# A nanobody against an Asp23 family protein, side chain by side chain

The target is an Asp23 family protein from Actinomycetes, or possibly one domain of it: MTAAEAAEKIVGALESVDGLRPATWPVERTAAAVDLSPEVVRIRLIATRLPIPPLLDRATEVVRPVLAGTEWANARLRLVVTDLDGAAFA

The starting binder is a 121-residue nanobody: EVQLLESGGGEVQPGGSLRLSCAASGFTLSDFSMSWYRQAPGKQREWVSTILRDGGITYAESVKGRFTISRDNAKNTLYLQMSSLRAEDTAVYYCAALLYLGAYNLERIYWGQGTLVTVKP

Here is the predicted structure of the unmutated complex.
């Protein structure tokens, strides 16, 4: 599985996490929010709900199975919330 | 001792249905993230579906709408109901339990032995 294919699968899994979406700035492709290396998988996110820590825990839970059995199975997950959507304050 | 034992594989015609079972022993299934994977001949193992400890469910795009993951906590058994089967679904199907050390670190993946699903032309 290529890094691009893995990024697309990760984005698909994150659709199940209500309160987070992939960060599309500065590039509009959602898979570009994911950067994979053997040591680190970094995912840039926008939060649309608070509090954030449970949302990140959920994101980890849905992403880890996607990476299992790949070369990234043991990579450190780095989840970065780059922005808050105004909906997070409703 | 942790064991996962798949069953329910077999031959089926295109458009057909099968239900796979994964009997867990040595742990309580609902305490873990449980997943199905598959490996077609000559291909790498690929993720199919996950049911999380709290019952949240995710699917790979290629199976969404056709496969249903579920569990029966009283029987300590994971299921994969497969419908609208296609030739490309032919694979050995594995269940897996993902064991985390704390909330964030994957410690180990326990794999079943696999059960073969063949969708004949």
């Amino acid at each position: 599985m290529t890094a691009a294919e893995a990024a697309e699968k990760i984005v698909g899994a994150l659709e199940s996490v209500d309160g987070l979406r992939p960060a599309t700035w500065p590039v509009e492709r959602t898979a570009a929010a994911v950067d994979l290396s053997p040591e680190v998988v970094r995912i840039r996110l926008i939060a649309t709900r608070l509090p954030i820590p449970p949302l990140l825990d959920r994101a980890t839970e849905v992403v880890r199975p996607v990476l299992a059995g790949t070369e990234w199975a043991n990579a450190r997950l780095r989840l970065v919330v780059t922005d808050l959507d105004g909906a997070a304050f409703a | 001792e942790v064991q996962l034992l798949e069953s329910g594989g077999g031959e089926v015609q295109p458009g057909g249905s099968l239900r796979l079972s994964c009997a867990a022993s040595g742990f309580t299934l609902s305490d873990f993230s449980m997943s199905w994977y598959r490996q077609a001949p000559g291909k790498q193992r690929e993720w199919v579906s996950t049911i999380l400890r709290d019952g949240g469910i995710t699917y790979a795009e290629s199976v969404k709408g056709r496969f249903t993951i579920s569990r029966d906590n009283a029987k300590n058994t994971l299921y994969l109901q497969m419908s609208s089967l296609r030739a490309e679904d032919t694979a050995v199907y594995y269940c897996a339990a993902l064991l985390y050390l704390g909330a964030y670190n994957l410690e180990r993946i326990y794999w079943g032995q696999g059960t073969l699903v063949t969708v004949k032309p």

The site is mostly helical and centers on the target stretch from D57 to G69. At its charged end, target R58 and E61 form salt bridges with binder D54 and R53, respectively. Farther along, target V62, P65, V66 and A68 offer a nonpolar surface, with binder Y37, W47, T50 and L98 gathered around the proline.

Numbering runs sequentially along each chain, without an antibody scheme. All structures here, and all verdicts on binding, are computed rather than measured.

## CDR2 and the surroundings of target P65

Trial 1 is D54Y, and predicted binding drops sharply. Binder D54, in CDR2, pairs its negative charge with target R58. Tyrosine is neutral and much larger, so it likely costs that salt bridge, though the variant has no reliable pose in which to check.

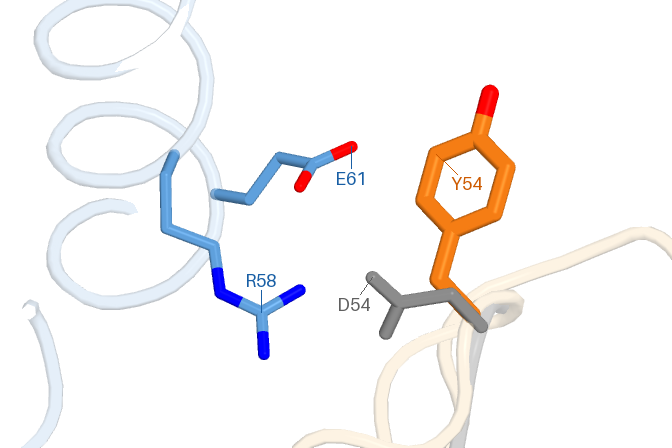
D54Y laid onto the earlier pose near target R58 and E61, with the old side chain gray, the new one orange and target residues blue. The close-ups each come from a single predicted structure, whose polar contacts are dashed; the text follows the consensus of the predictions, so the two can differ.

Relative to the best design so far, still the start, S35F/L98E in trial 2 is expected to bind far worse. Binder S35 in CDR1 grazes target P65, while L98 in CDR3 rests against it. The variant cannot be placed with confidence. Crowding by phenylalanine or an awkwardly buried glutamate could each be responsible.

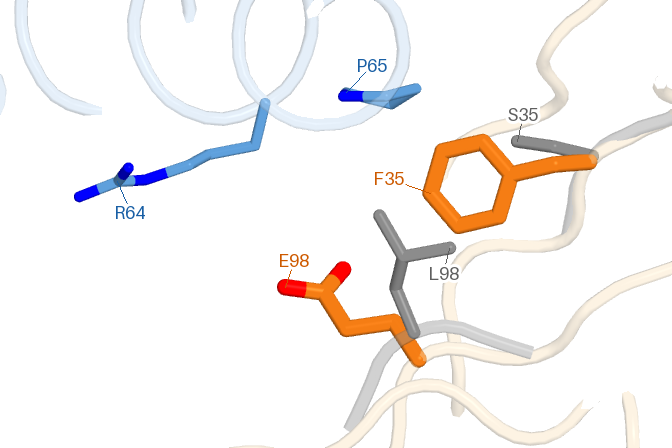
S35F/L98E on the earlier pose, beside target R64 and P65.

The bottom line on trial 3, L52Y, is much poorer predicted binding. Binder L52 lies against target R58 and E61, whose charged tips sit on hydrocarbon stems that suit a leucine. The new contacts are uncertain, but a rigid aromatic ring may not fit there.

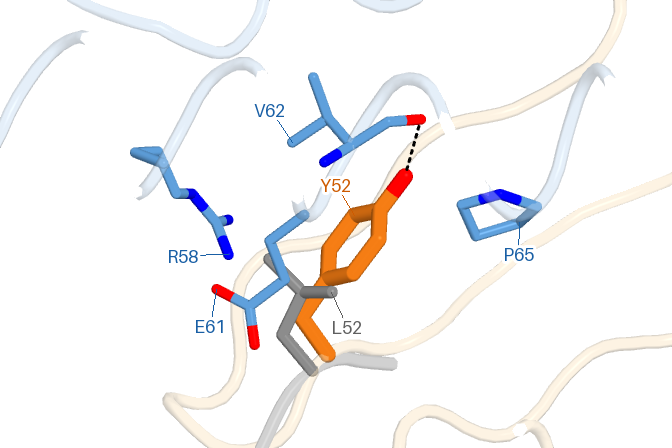
L52Y among target R58, E61, V62 and P65.

With L98F/I109R in trial 4, modelled binding falls steeply. Binder L98 and I109 cover target P65 and A68, both small and nonpolar. No dependable pose emerges, and the effect of a bigger ring cannot be separated from that of a new charge.

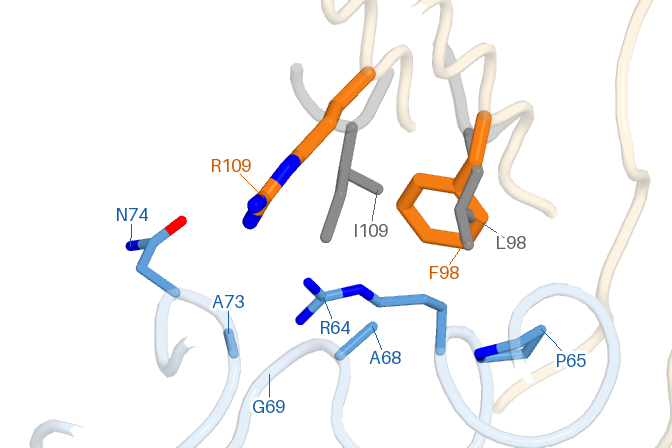
L98F/I109R on the earlier pose, near target R64, P65, A68 and G69.

## CDR2 and CDR3 around target D57 and R58

Compared with the best design so far, trial 5's T58F/Y104V is predicted to bind much worse. Binder T58 touches target V62, and binder Y104 hydrogen-bonds to target D57. Valine cannot make that bond, and phenylalanine may be too bulky, but with the pose unresolved either could be at fault.

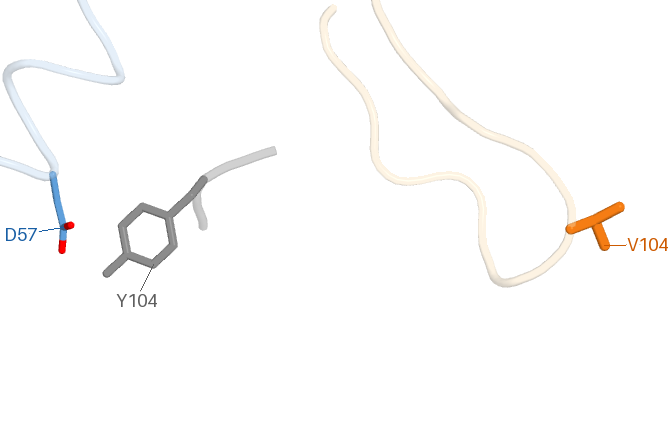
Y104V on the earlier pose, next to target D57.

The verdict on trial 6, N105G, is essentially unchanged predicted binding. Neither asparagine nor glycine keeps a steady hold on the target from this CDR3 position, which may be why losing the side chain matters little. The mutation is not kept.

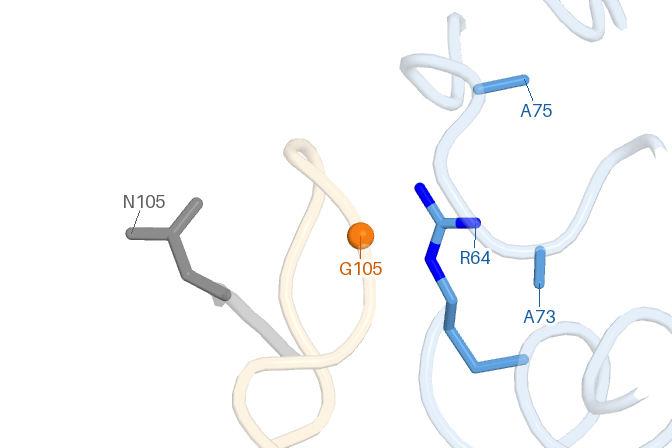
N105G, with the old binder laid onto the new pose, near target R64, A73 and A75.

Given D54N in trial 7, computed binding drops. Asparagine keeps roughly the shape of aspartate but lacks its charge. Although the variant's placement is uncertain, so conservative a swap suggests that target R58 favors the negative charge itself.

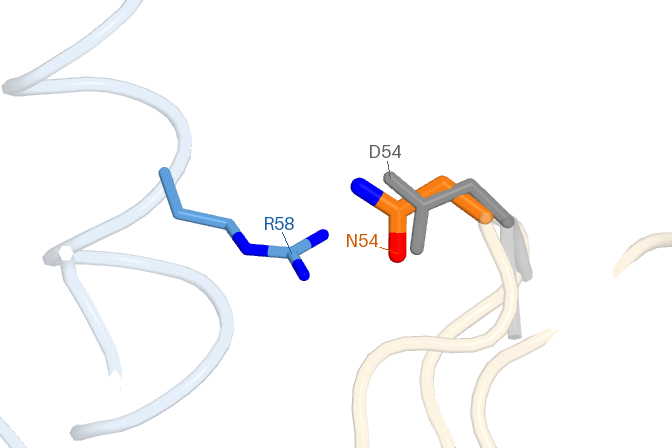
D54N on the earlier pose, facing target R58.

Against the best design so far, L52D/L98V in trial 8 is expected to bind far worse. Aspartate replaces the leucine lying on target R58 and E61, and might be repelled by that glutamate. Valine shortens the side chain that reaches target P65. Both are plausible costs, with no trustworthy pose to confirm either.

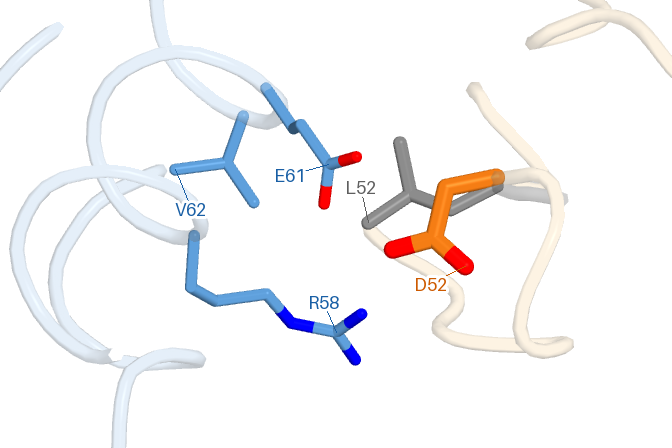
L52D on the earlier pose, with target R58, E61 and V62.

Trial 9, Y104T, comes down to improved predicted binding. The tyrosine's hydrogen bond to target D57 gives way to threonine packing against both target D57 and T60. A compact side chain may let CDR3 settle against the helix, repaying the lost bond. Y104T is carried forward.

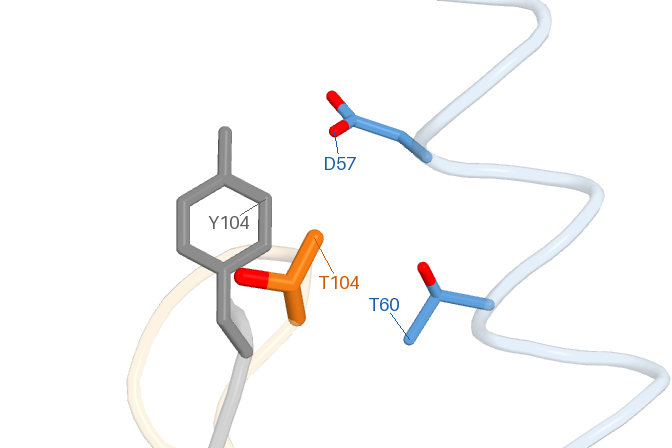
Y104T beside target D57 and T60.

On this new background, trial 10 makes D54T, and predicted binding plunges. Threonine is small and polar but cannot replace the salt bridge to target R58. The pose is unresolved, yet the result suggests that bulk is not the only problem at this position.

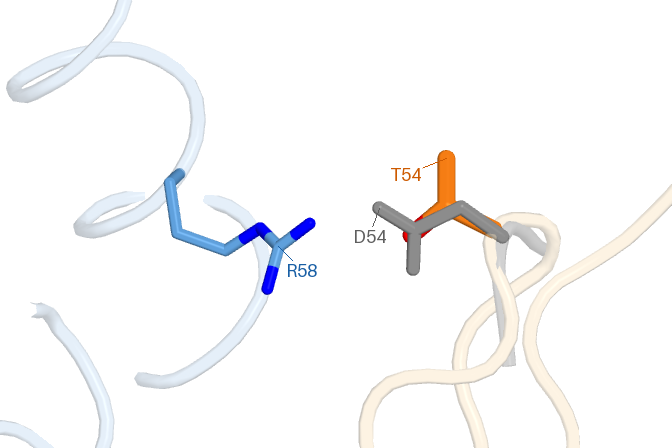
D54T on the earlier pose, opposite target R58.

Trial 11 repeats D54Y, which is again expected to bind far worse than the best design so far. The charge that pairs with target R58 is gone and no convincing pose appears. Having threonine at binder position 104 evidently does not compensate.

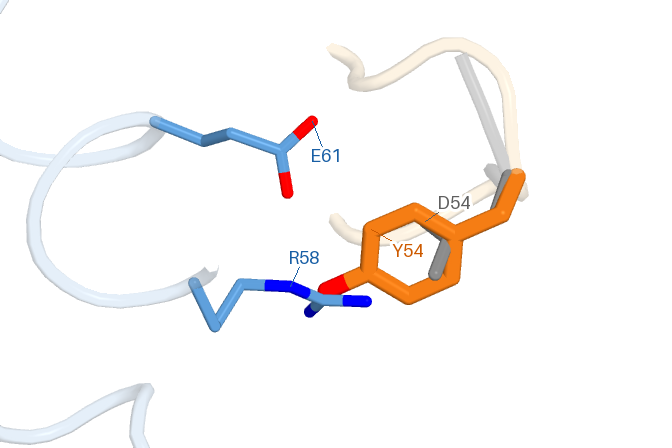
D54Y overlaid on the earlier pose, with target R58 and E61.

The bottom line on I57T/A103S, trial 12, is poorer modelled binding. Binder position 57 only brushes target S16, before and after. Binder A103 packs against target D57, whereas serine merely skims D57 and T60, and neighboring binder T104 loses its packing on T60. That loosening of CDR3 could explain the loss, though I57T may contribute.

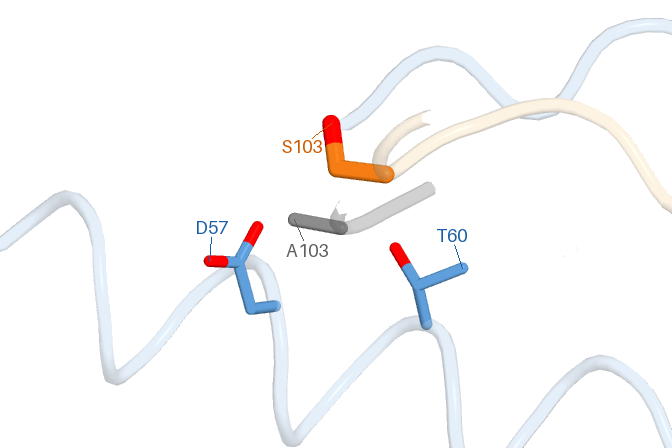
A103S, with the old binder laid onto the new pose, near target D57 and T60.

## Along the helix at target V62 and P65

With L52K/L98M in trial 13, predicted binding falls a long way. Lysine brings a positive charge to where leucine lay against target R58, and methionine puts a more flexible chain at the contact with target P65. Repulsion or looser packing might be to blame, but the new contacts cannot be read reliably.

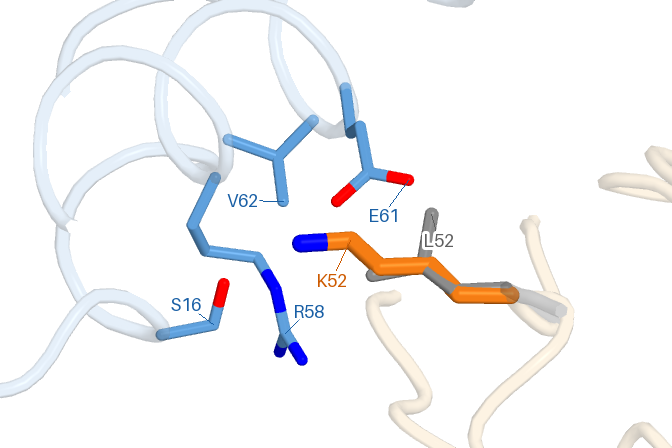
L52K on the earlier pose, among target S16, R58, E61 and V62.

Relative to the best design so far, trial 14's S35Y/T58W is predicted to bind much worse. Small binder residues beside target P65 and V62 both become large aromatics. The variant finds no clear pose, and crowding at either spot is a reasonable guess.

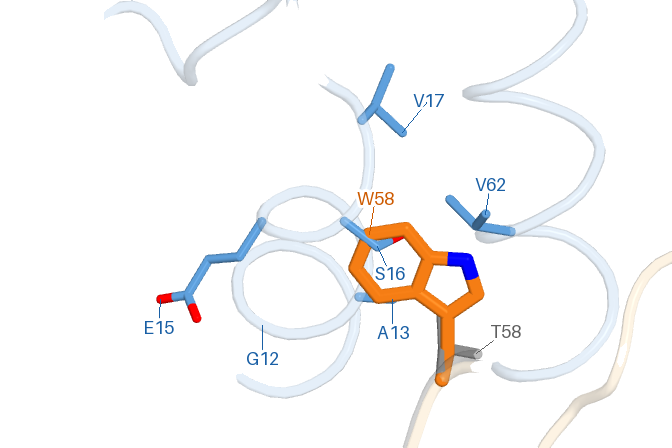
T58W on the earlier pose, near target A13, E15, S16 and V62.

For trial 15, L98H/A103R, the verdict is far weaker computed binding. Histidine puts a polar ring in place of the leucine on target P65, while arginine greatly enlarges the alanine on target D57. A salt bridge to that aspartate looks attractive on paper, but the pose is too uncertain to support one.

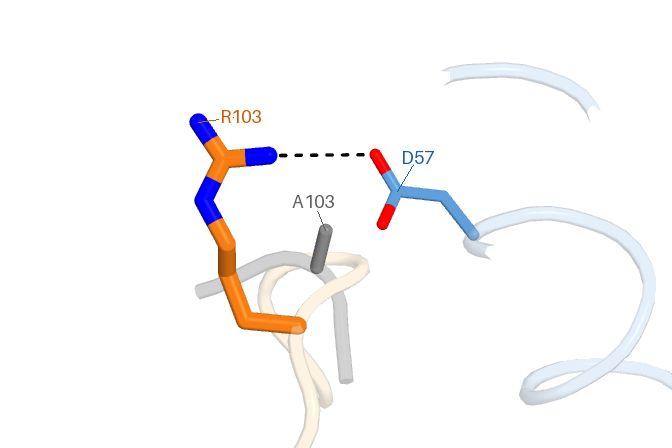
A103R next to target D57.

Given T58I in trial 16, predicted binding rises. Isoleucine keeps the contact with target V62, and binder framework residue W111 now packs against target G69. Isoleucine is branched like threonine but wholly nonpolar, which probably suits a valine neighbor without demanding the room of an aromatic ring. T58I joins Y104T.

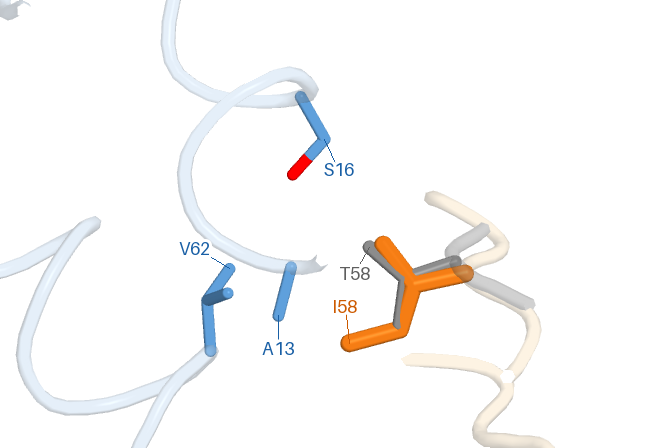
T58I with target A13, S16 and V62.

## CDR3 from target D57 to A68

Compared with the best design so far, L99K/A103K in trial 17 is expected to bind better. Binder position 99 has no steady target contact either way. Binder A103 by now only grazes target D57 and E61, as does the lysine replacing it. Elsewhere, binder L98 gains packing on target R64, and binder W111 on target A68. A positive charge near the acidic residues may help, but the direct contacts do not explain the gain, and neither mutation can take sole credit. Both are kept.

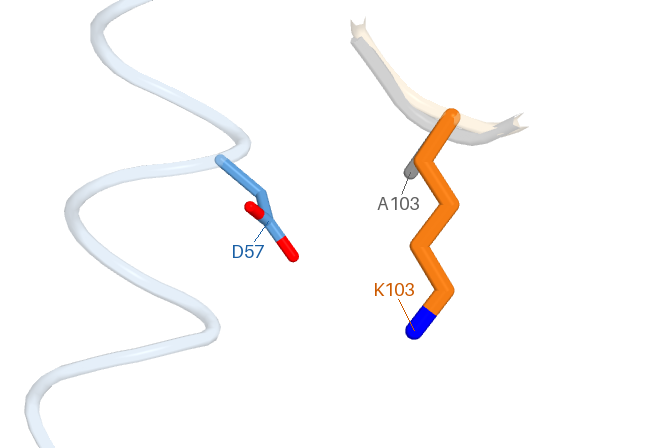
A103K beside target D57.

Trial 18, I109L, comes down to poorer predicted binding. Leucine still sits against target A68, but binder W111 loses its contact with that alanine. Since the two side chains are isomers, the position of the branch seems to matter for how this corner packs.

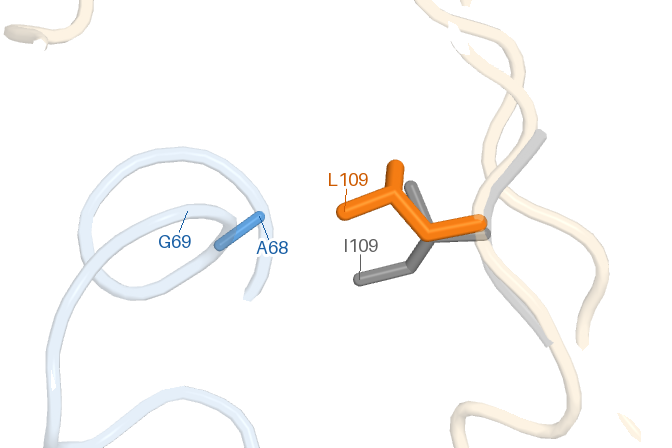
I109L near target A68 and G69.

With I109Y in trial 19, modelled binding drops heavily. Tyrosine also keeps the contact with target A68, but binder L98 comes off target P65, and binder Y100 shifts from target R64 to T60. Binder E61 is no longer close to the like charge of target E15, a relief that is apparently insufficient. The large ring probably pushes CDR3 out of register.

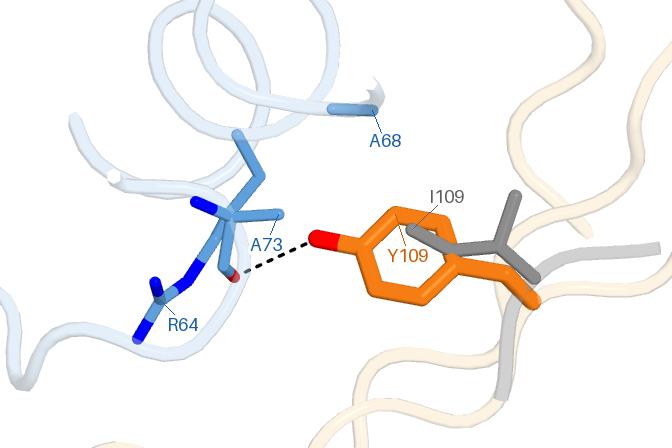
I109Y among target R64, A68 and A73.

## The whole interface

The best design overall is the one from trial 17. It carries T58I/L99K/A103K/Y104T, has a confidently modelled interface, and is predicted to bind far better than the start.

Its sequence is: EVQLLESGGGEVQPGGSLRLSCAASGFTLSDFSMSWYRQAPGKQREWVSTILRDGGIIYAESVKGRFTISRDNAKNTLYLQMSSLRAEDTAVYYCAALKYLGKTNLERIYWGQGTLVTVKP

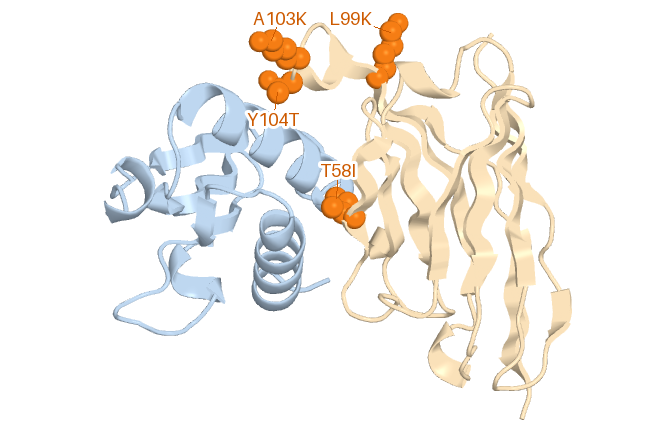
The final complex, with the target pale blue, the binder pale orange and side chains that differ from the start as orange spheres.

At the charged end of the site, the predictions favor aspartate at binder position 54, opposite target R58; every neutral replacement tried fares worse. Alongside it, binder R53 pairs with target E61, and binder L52 lies across both target residues. In CDR3, a compact threonine at 104 suits target D57 and T60, and lysines at 99 and 103 are favored when introduced together.

On the nonpolar stretch, the predictions favor medium-sized aliphatic side chains: binder I58 on target V62, L98 on P65 and I109 on A68. The case for L98 is less direct, because it only ever changes alongside another residue. The binder's framework also shares in the modelled interface, although no trial mutates it: aromatic Y37, W47 and W111 line this stretch, Q44 hydrogen-bonds to the backbone of target M1, and E46 pairs with target K9.

The predictions argue against removing the binder's charge at 54, putting tyrosine at 52 or 109, or even moving the branch at 109. Aromatics at 35 and 58 also warrant caution, though they appear only in paired mutations.